Stepwise mutation of an antibody Fv against a putative bacterial nucleotidyltransferase

An arginine gives this site its character. It sits in a loop just after a glycine and a cysteine, beside helices that carry both acidic and basic side chains, so a binder here meets charge of both signs. The target is a putative nucleotidyltransferase from Bacteria, and the sequence shown may be one domain of it. Every structure and every outcome below is computed; none of these antibodies has been made or tested, and all effects on binding are predictions.

Target sequence: MLKSREQILGLIEQNRDTLKKFGVRRLGLFGSSARGEATSNSDLDFVVDLAEKSFDAYMDLKAYLEDLFGCRVDLVLADTIKPRLRPIIQRETVYASGL
Starting antibody, heavy and light variable domains: VH: EVQLQESGPSLVKPSQTLSLTCSVTGDSIRDGFLSWIRKFPGNKLEYMGYIDFDGDTEYHPSLKSRISITRDTSKNQHYLQLSSVTTEDTATYYCANRGLEYWGEGTLVTVSA VL: DIVLTQSPATLSVTPGDSVSLSCRASQSVSFKLHWYQQKSHESPRLLIKYGDDRVSGIPSRFSGSGSGTDFTLSINSVETEDFGMYFCQQSYETLPTFGGGTKLEIK

Backbone model:
């Protein structure tokens, strides 16, 4: 079953204590799920501000989110977004509360 | 929520292949990541392996030569095959999601002549 | 292989007692240690994830603590439905491992 944007953000907020253990400072949903255009085959697109930007920290968080939502997650580090793409992503990003 | 149910024969003869099915209901099969775990007599739990969204597998090293985990997404089913079984493979077999939060009911498989 | 050693193997108590169950890892698993309850003829039930994060619907008398190599599951005022097996499990490595279990039984 597809989850709405509100359901996705709600699940993140319910799990914020664990997300903080993974080093998450901010987590935002963008892409088709944020726009209400997702299909059953859509990945979830998140932009994240991580305290530690190691490969291990990135892969750990990606795996955790994939388990939490039961689907593939595209996880983008906020400071790696190319300057020309940044306004586009920021315009559609909806951040979870309480992080 | 995901609901999981194991099925298959409860008795298998030594040297045969054990074949089990895990049927997934409740959510879409998009979670493709499914684990198999077994519990031996004496309460020892062993993680056997998984299949991920991409269909890639990872197996316990001691089982690598005898185990196969596969799936059929059109039927919402995952499969465990364990070849060349011995009495030491007698156990209760479970399927579970990646986080090991949702487990099937388990099925006891006895390997006996 | 990360070996998880649970102690004691058996803990005999009277309902109302408070108890602590130990899980020691052979090397650090950071915060990635989880606790399960399994009663006779039932599937394992996840109680605590990531060291101290109690799963929704689990009674507040269950709590987890620890990090690295030493972890504790505490049950404050044991109830009759709490008797059974308790397992720890690490998710630090790609393939998880389980502890040998602690049996909580009525004295």
């Amino acid at each position: 079953m597809l989850k709405s944007r509100e359901q996705i953000l709600g699940l993140i907020e319910q799990n914020r204590d664990t997300l903080k253990k993974f080093g998450v400072r901010r987590l935002g949903l963008f892409g088709s799920s944020a726009r209400g255009e997702a299909t059953s085959n859509s990945d979830l697109d998140f932009v994240v501000d991580l305290a530690e930007k190691s490969f291990d920290a990135y892969m750990d968080l990606k795996a955790y989110l994939e388990d939490l939502f039961g689907c593939r997650v595209d996880l983008v580090l906020a400071d790696t977004i190319k300057p020309r793409l940044r306004p586009i992503i920021q315009r559609e990003t909806v951040y979870a509360s309480g992080l | 929520e995901v609901q999981l149910q194991e099925s298959g024969p409860s008795l298998v003869k030594p040297s045969q292949t054990l074949s089990l099915t895990c049927s997934v209901t409740g959510d879409s099969i998009r979670d493709g990541f499914l684990s198999w775990i077994r519990k031996f007599p004496g309460n020892k739990l062993e993680y056997m392996g998984y299949i991920d969204f991409d269909g890639d597998t990872e197996y316990h090293p001691s089982l690598k030569s005898r185990i196969s985990i596969t799936r059929d997404t059109s039927k919402n089913q995952h499969y465990l095959q364990l070849s060349s079984v011995t009495t030491e493979d007698t156990a209760t077999y479970y399927c579970a999601n990646r986080g090991l939060e949702y487990w099937g009911e388990g099925t006891l498989v006895t390997v006996s002549a | 292989d990360i070996v998880l050693t649970q102690s004691p193997a058996t803990l005999s108590v009277t309902p109302g007692d408070s108890v602590s169950l130990s899980c020691r890892a052979s090397q650090s698993v950071s915060f990635k240690l989880h606790w399960y309850q399994q009663k006779s003829h039932e599937s394992p039930r996840l109680l605590i994830k990531y060291g101290d994060d109690r799963v929704s619907g689990i009674p507040s008398r269950f709590s987890g603590s620890g990090s690295g190599t030493d972890f504790t599951l505490s049950i404050n005022s044991v109830e009759t439905e709490d008797f059974g097996m308790y397992f720890c499990q690490q998710s630090y490595e790609t393939l998880p491992t389980f502890g040998g279990g602690t049996k909580l039984e009525i004295k």

Residues are numbered sequentially along each chain. Binder residues are labelled heavy-chain or light-chain; all others belong to the target. The arginine is Arg72. In the starting design, heavy-chain Asp54 forms a salt bridge with it and heavy-chain Phe53 packs against it, Glu66 and Cys71. Heavy-chain Arg98 and Gly99 meet the helix around Asp67, while the light chain covers Thr18, Lys21, Phe22, Asp60 and Tyr64.

1. The first step combines four heavy-chain mutations: Arg30His, Phe53Asn, Asp54Glu and Arg98Lys. Arg30 lightly touches Ser40, Gly70 and Cys71; Phe53 packs on Glu66, Cys71 and Arg72; Asp54 pairs with Arg72; Arg98 packs on Ala63 and Asp67. Predicted affinity is far lower, and the working design stays as it was. The model finds no reliable placement for the variant, so its new contacts cannot be read. Losing the large hydrophobic side chain at 53 may contribute.

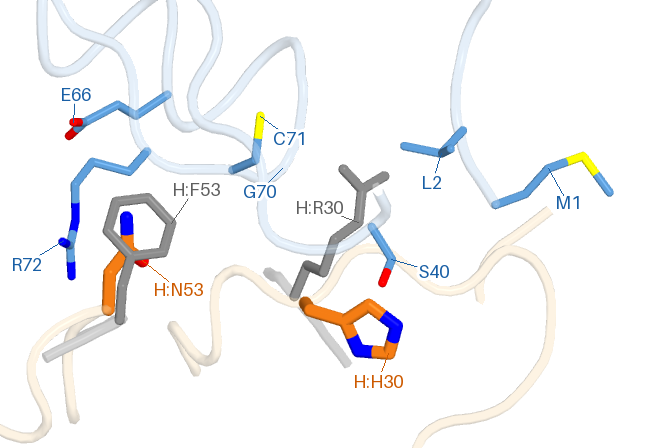
Heavy-chain Arg30His and Phe53Asn, old side chains gray and new ones orange, with target residues including Glu66, Gly70, Cys71 and Arg72 in blue. Dashes in these pictures mark polar contacts in a single prediction; the text counts only contacts that most of the models share.

2. This step joins heavy-chain Asp31Asn and Phe53Met with light-chain Glu93Ser. Asp31 and Glu93 have no steady contact with the target; Phe53 packs on Glu66, Cys71 and Arg72. Predicted affinity is higher, and all three mutations enter the working design. Met53 keeps the same three neighbors, Asn31 now brushes Gly70, and Ser93 still touches nothing. Methionine is also large and hydrophobic, which probably explains the kept packing, but the contacts do not show where the gain comes from.

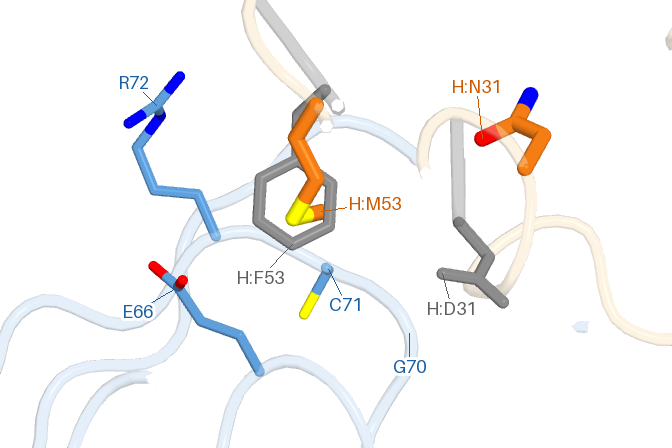
Heavy-chain Phe53Met and Asp31Asn near Glu66, Gly70, Cys71 and Arg72.

3. Heavy-chain Ser28Asp and Arg98Lys are tried with light-chain Asp52Tyr. Ser28 grazes Met1 and Gly70, Arg98 packs on Ala63 and Asp67, and light-chain Asp52 forms a salt bridge with Lys21. The result is a far lower predicted affinity, so the working design is kept. No dependable placement emerges for the variant. Tyrosine at light-chain 52 carries no negative charge to pair with Lys21, a likely part of the loss.

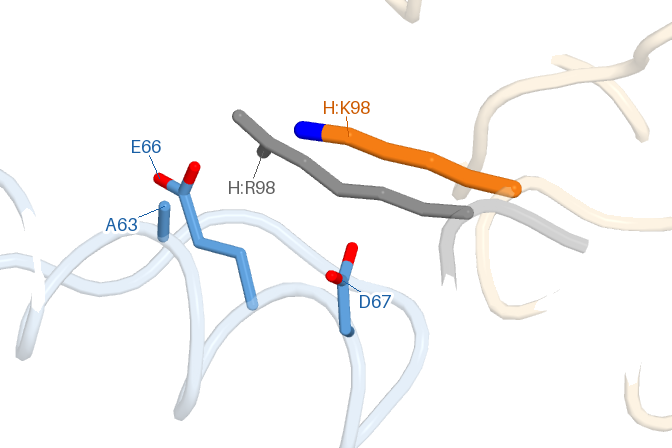
Heavy-chain Arg98Lys near Ala63, Glu66 and Asp67.

4. Here heavy-chain Gly26Ser and Arg98Tyr accompany light-chain Phe31Val. Gly26 makes no steady contact; Arg98 packs on Ala63 and Asp67, and light-chain Phe31 packs on Lys21 and Phe22. Predicted affinity is far lower, and none of the mutations is carried forward. The interface cannot be modelled with confidence. Valine is smaller than phenylalanine and lacks its ring, so it may cover Phe22 poorly.

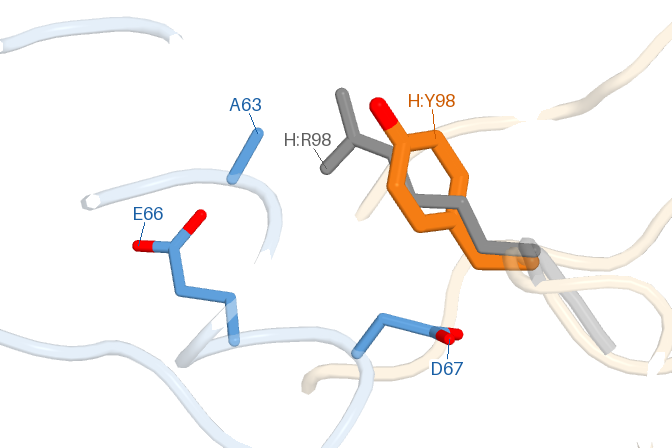
Heavy-chain Arg98Tyr near Ala63, Glu66 and Asp67, with the variant laid onto the earlier design's position.

5. Two heavy-chain mutations are made, Arg30Glu and Met53His. Arg30 lightly touches Gly70, while Met53 packs on Glu66, Cys71 and Arg72. Predicted affinity is lower; the working design does not change. Glu30 packs on Gly70 but lies close to Asp67, which has the same charge, and His53 holds no steady contact. The loss of methionine's hydrophobic packing is a plausible reason, though the two mutations are not separated.

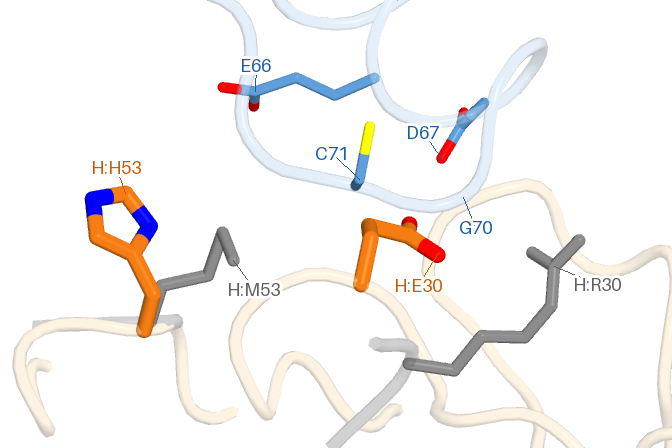
Heavy-chain Arg30Glu and Met53His near Glu66, Asp67, Gly70 and Cys71, with the old binder laid onto the new position.

6. Heavy-chain Ser28Lys is combined with light-chain Phe31Ser and Lys32His. Ser28 grazes Met1 and Gly70, Phe31 packs on Lys21 and Phe22, and Lys32 forms a salt bridge with Asp60. With these mutations predicted affinity is far lower, leaving the working design in place. Again the variant has no trustworthy placement. Serine is small and polar, a poor substitute for an aromatic ring against Phe22, which may be part of the cause.

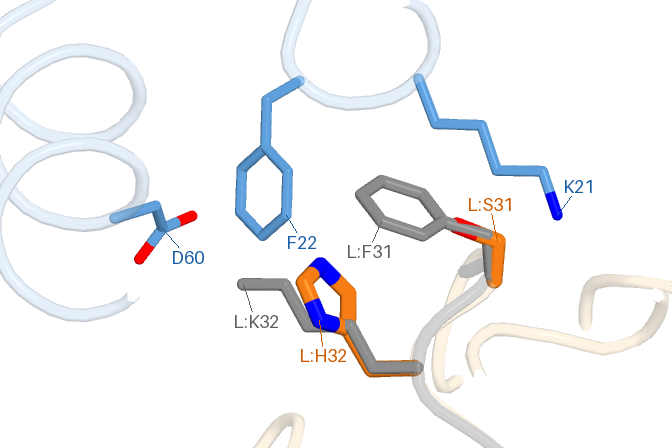
Light-chain Lys32His and Phe31Ser near Lys21, Phe22 and Asp60, with the variant laid onto the earlier design's position.

7. The mutations are heavy-chain Asn97His and light-chain Phe31Met and Asp53His. Asn97 touches Asp67 lightly, and Phe31 packs on Lys21 and Phe22. Asp53 hydrogen-bonds to Thr18, both side chain and backbone, and pairs with Lys21, despite lying near the like-charged Asp17. Predicted affinity falls far below that of the working design, which is retained. The new contacts remain unresolved. Histidine lacks aspartate's negative charge, so the pairing with Lys21 is probably lost.

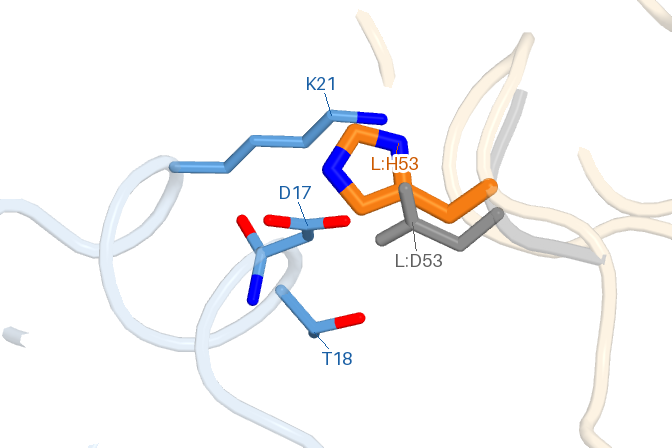
Light-chain Asp53His near Asp17, Thr18 and Lys21, with the variant laid onto the earlier design's position.

8. Four mutations come together: heavy-chain Ser28Glu and Gly99Asn, light-chain Asp52Leu and Asp53Glu. Ser28 grazes Met1 and Gly70; the backbone of Gly99 hydrogen-bonds to Asp67; light-chain Asp52 pairs with Lys21; Asp53 bonds to Thr18 and also pairs with Lys21. Predicted affinity is lower, and the working design stands. The binder shifts. Glu28 keeps its light touch, Asn99 packs on Asp67 without the backbone bond, Leu52 packs on Lys21, and Glu53 hydrogen-bonds to Thr18 and Tyr64. Light-chain Tyr50 also loses its backbone hydrogen bond to Lys21. Leucine cannot replace a salt bridge, which may account for some of the drop.

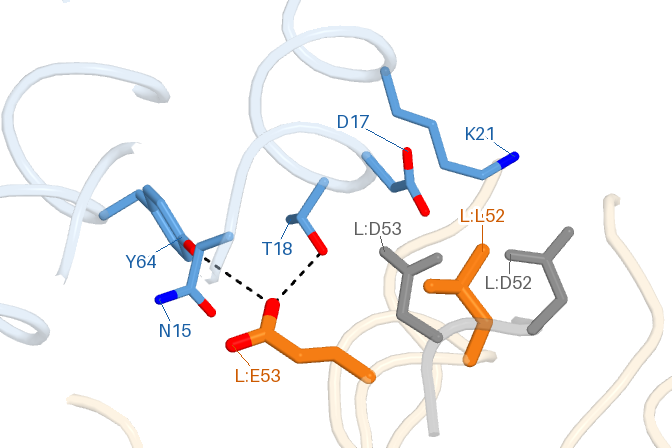
Light-chain Asp53Glu and Asp52Leu near Asn15, Asp17, Thr18, Lys21 and Tyr64.

9. Heavy-chain Phe33Ala is paired with light-chain Leu95Pro. Neither original residue has a steady contact with the target. Predicted affinity is higher, and both mutations join the working design. Ala33 and Pro95 make no steady contact either, and a hydrogen bond from heavy-chain Asp27 to the backbone of Met1 disappears. The contacts therefore do not explain the gain.

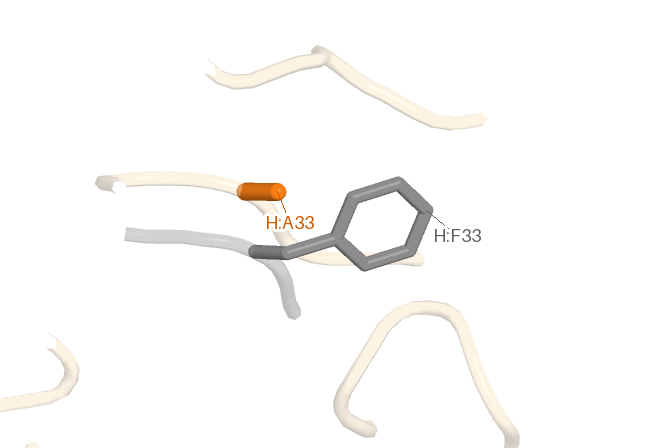
Heavy-chain Phe33Ala, with no target residue close enough to be drawn.

10. Heavy-chain Gly99Asp and light-chain Asp53Lys are tested together. In the current working design Gly99 lightly touches Asp67, and Asp53 hydrogen-bonds to Thr18. Predicted affinity is far lower, so neither mutation is kept. No reliable arrangement is found. Lys53 reverses the charge of a side chain close to Lys21, and repulsion there may be one factor.

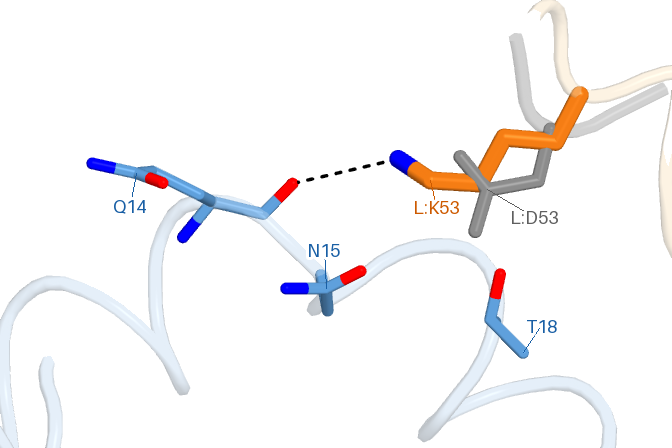
Light-chain Asp53Lys near Gln14, Asn15 and Thr18.

11. This step changes an aspartate on each chain: heavy-chain Asp54Trp and light-chain Asp52Ser. The first forms a salt bridge with Arg72, the second with Lys21. Predicted affinity is far lower, and the working design is unchanged. Trp54 packs on Arg72, Ser52 hydrogen-bonds to Lys21, and light-chain Asp53 gains a salt bridge with Lys21. Heavy-chain Arg98, however, loses its contacts with Ala63 and its salt bridge with Glu66. Neither new side chain is charged, so the loss of two ion pairs is a likely contributor.

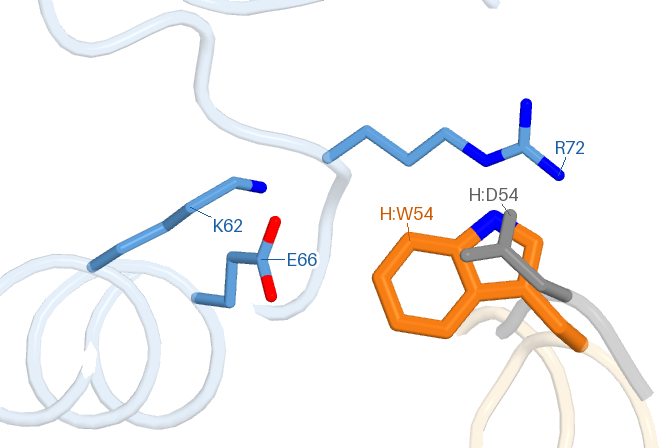
Heavy-chain Asp54Trp near Lys62, Glu66 and Arg72.

12. Heavy-chain Arg30Lys and Asn31Ser are joined by light-chain Tyr50Leu and Asp53Asn. Arg30 has no steady contact; Asn31 brushes Gly70 and Cys71. Tyr50 packs on Thr18, Phe22 and Tyr64, with a backbone hydrogen bond to Lys21, and Asp53 hydrogen-bonds to Thr18. The outcome is a far lower predicted affinity and no change to the working design. The variant's contacts cannot be resolved. Leucine lacks tyrosine's aromatic ring, which may weaken the packing around Phe22.

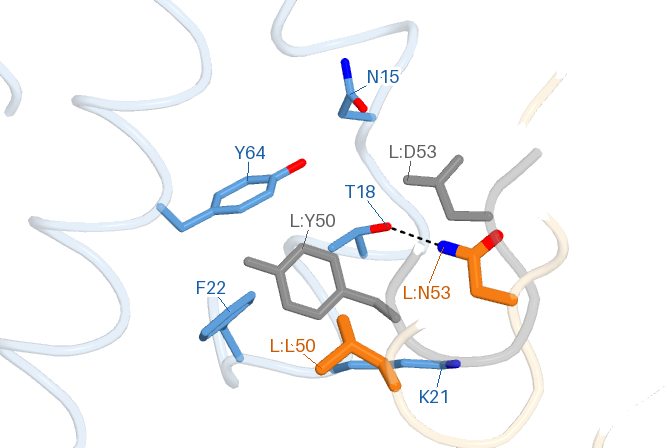
Light-chain Tyr50Leu and Asp53Asn near Asn15, Thr18, Lys21, Phe22 and Tyr64.

13. Three heavy-chain mutations follow: Arg30Glu, Met53Ala and Gly99Lys. Arg30 makes no steady contact, Met53 packs on Glu66, Cys71 and Arg72, and Gly99 lightly touches Asp67. Predicted affinity is far lower; the working design is retained. The model gives no firm placement. Alanine is much smaller than methionine and probably leaves the surface around Cys71 less covered.

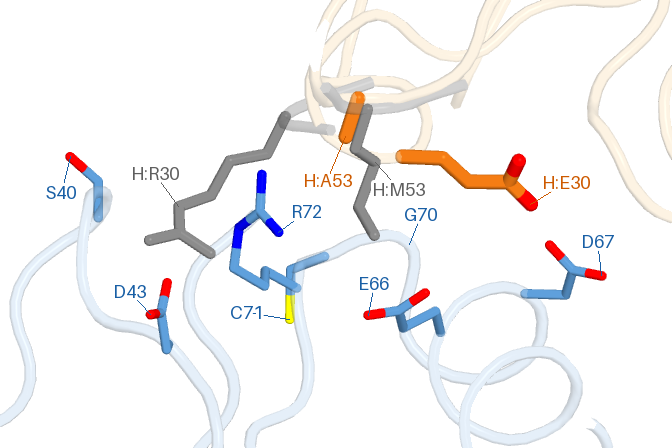
Heavy-chain Arg30Glu and Met53Ala near target residues including Glu66, Asp67, Gly70, Cys71 and Arg72, with the variant laid onto the earlier design's position.

14. Heavy-chain Arg30Lys, Asp54Asn and Arg98Tyr are combined with light-chain Tyr50Asn. Arg30 has no steady contact, and Asp54 pairs with Arg72. Arg98 packs on Ala63 and Asp67, hydrogen-bonds to the backbone of Ala63, and forms salt bridges with Glu66 and Asp67. Tyr50 packs on Thr18, Phe22 and Tyr64, and its backbone bonds to Lys21. Predicted affinity is far lower, and all four mutations are dropped. No new contacts can be assigned. Asn54 and Tyr98 are both uncharged, so lost ion pairs may be part of the reason.

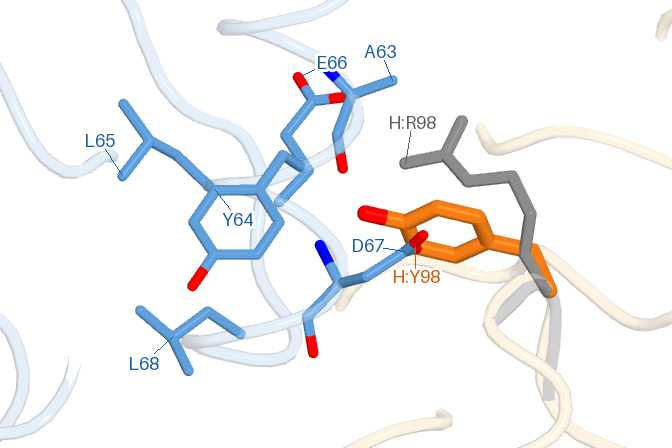
Heavy-chain Arg98Tyr near Ala63, Tyr64, Leu65, Glu66, Asp67 and Leu68, with the variant laid onto the earlier design's position.

15. Heavy-chain Gly32Phe, Leu34Trp and Asp52Thr are tried with light-chain Pro96Thr. None of the four original residues has a steady contact with the target. Predicted affinity is higher, and all four mutations enter the working design. Phe32 now packs on Gly70, and the backbone of heavy-chain Asn31 gains a hydrogen bond with the backbone of Cys71; the other three new residues remain without steady contact. Phenylalanine's added hydrophobic surface may help, but the step does not isolate it.

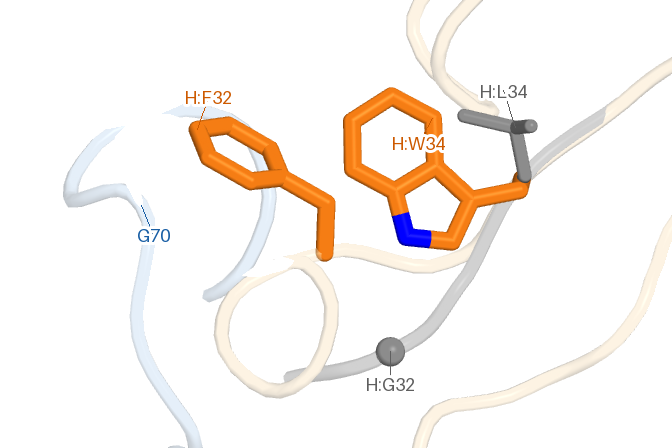
Heavy-chain Gly32Phe and Leu34Trp near Gly70, with the old binder laid onto the new position.

16. Heavy-chain Asn31Gln, Arg98Leu and Gly99Arg are combined with light-chain Lys49Val, a framework mutation. Asn31 shares a backbone-to-backbone hydrogen bond with Cys71. Arg98 packs on Ala63 and pairs with Glu66 and Asp67, the backbone of Gly99 bonds to Asp67, and Lys49 grazes Leu68. Predicted affinity is far lower, and the working design is kept. The binder shifts: Gln31 only brushes Gly70, Leu98 packs on Asp67, Arg99 packs on and pairs with Asp67, and Val49 has no steady contact. Heavy-chain Phe32 reaches Glu66 and light-chain Asp53 pairs with Lys21, but Met53 loses Glu66 and Arg72. Leucine cannot form the salt bridges of Arg98, a probable part of the loss.

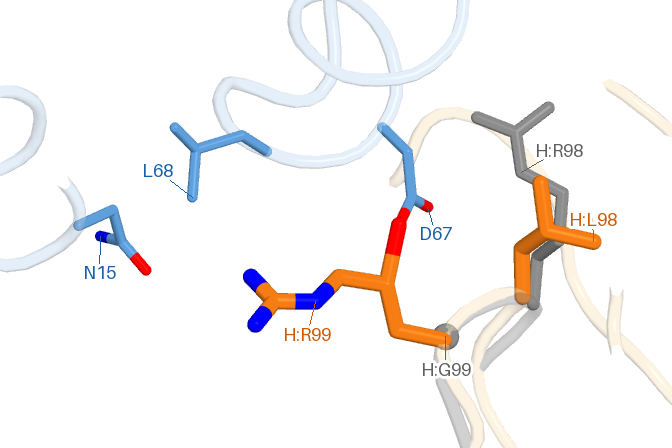
Heavy-chain Arg98Leu and Gly99Arg near Asn15, Asp67 and Leu68, with the old binder laid onto the new position.

The best design overall is the one reached at step 15. Its predicted affinity is far higher than that of the starting antibody, and its interface is modelled with confidence.

Best antibody, heavy and light variable domains: VH: EVQLQESGPSLVKPSQTLSLTCSVTGDSIRNFAWSWIRKFPGNKLEYMGYITMDGDTEYHPSLKSRISITRDTSKNQHYLQLSSVTTEDTATYYCANRGLEYWGEGTLVTVSA VL: DIVLTQSPATLSVTPGDSVSLSCRASQSVSFKLHWYQQKSHESPRLLIKYGDDRVSGIPSRFSGSGSGTDFTLSINSVETEDFGMYFCQQSYSTPTTFGGGTKLEIK

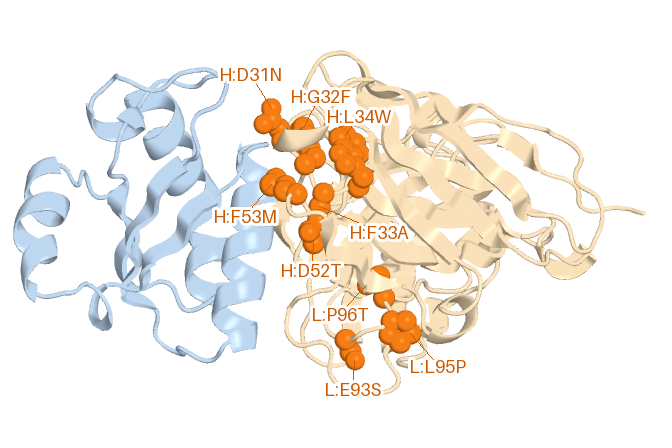
The whole final complex, target pale blue and binder pale orange, with the side chains that differ from the start shown as orange spheres.

What this target wants from a binder is opposite charge at several fixed points, with hydrophobic or aromatic cover between them. On the heavy chain, the predictions favor aspartate at 54 facing Arg72, and arginine at 98 facing Glu66 and Asp67; lysine, tyrosine and leucine at 98 all appear in losing combinations. Position 53 favors a large hydrophobic side chain, with methionine in the best design and asparagine, histidine and alanine in losing ones. Glycine at 99 is best left alone, since even an arginine that pairs with Asp67 comes with a loss. Phenylalanine at 32 looks useful against Gly70, though its share of the gain is unproven.

On the light chain, the predictions favor phenylalanine at 31 and tyrosine at 50 around Phe22, lysine at 32 facing Asp60, and aspartates at 52 and 53 near Lys21 and Thr18. Avoid removing or reversing these charges, and avoid shrinking the side chains that pack. Even glutamate at light-chain 53, which keeps the charge, appears only in a losing combination. Most of these mutations were tested in groups, so each preference is a lean rather than a proof. Some gains also came with mutations that never touch the target, and the contacts leave those unexplained.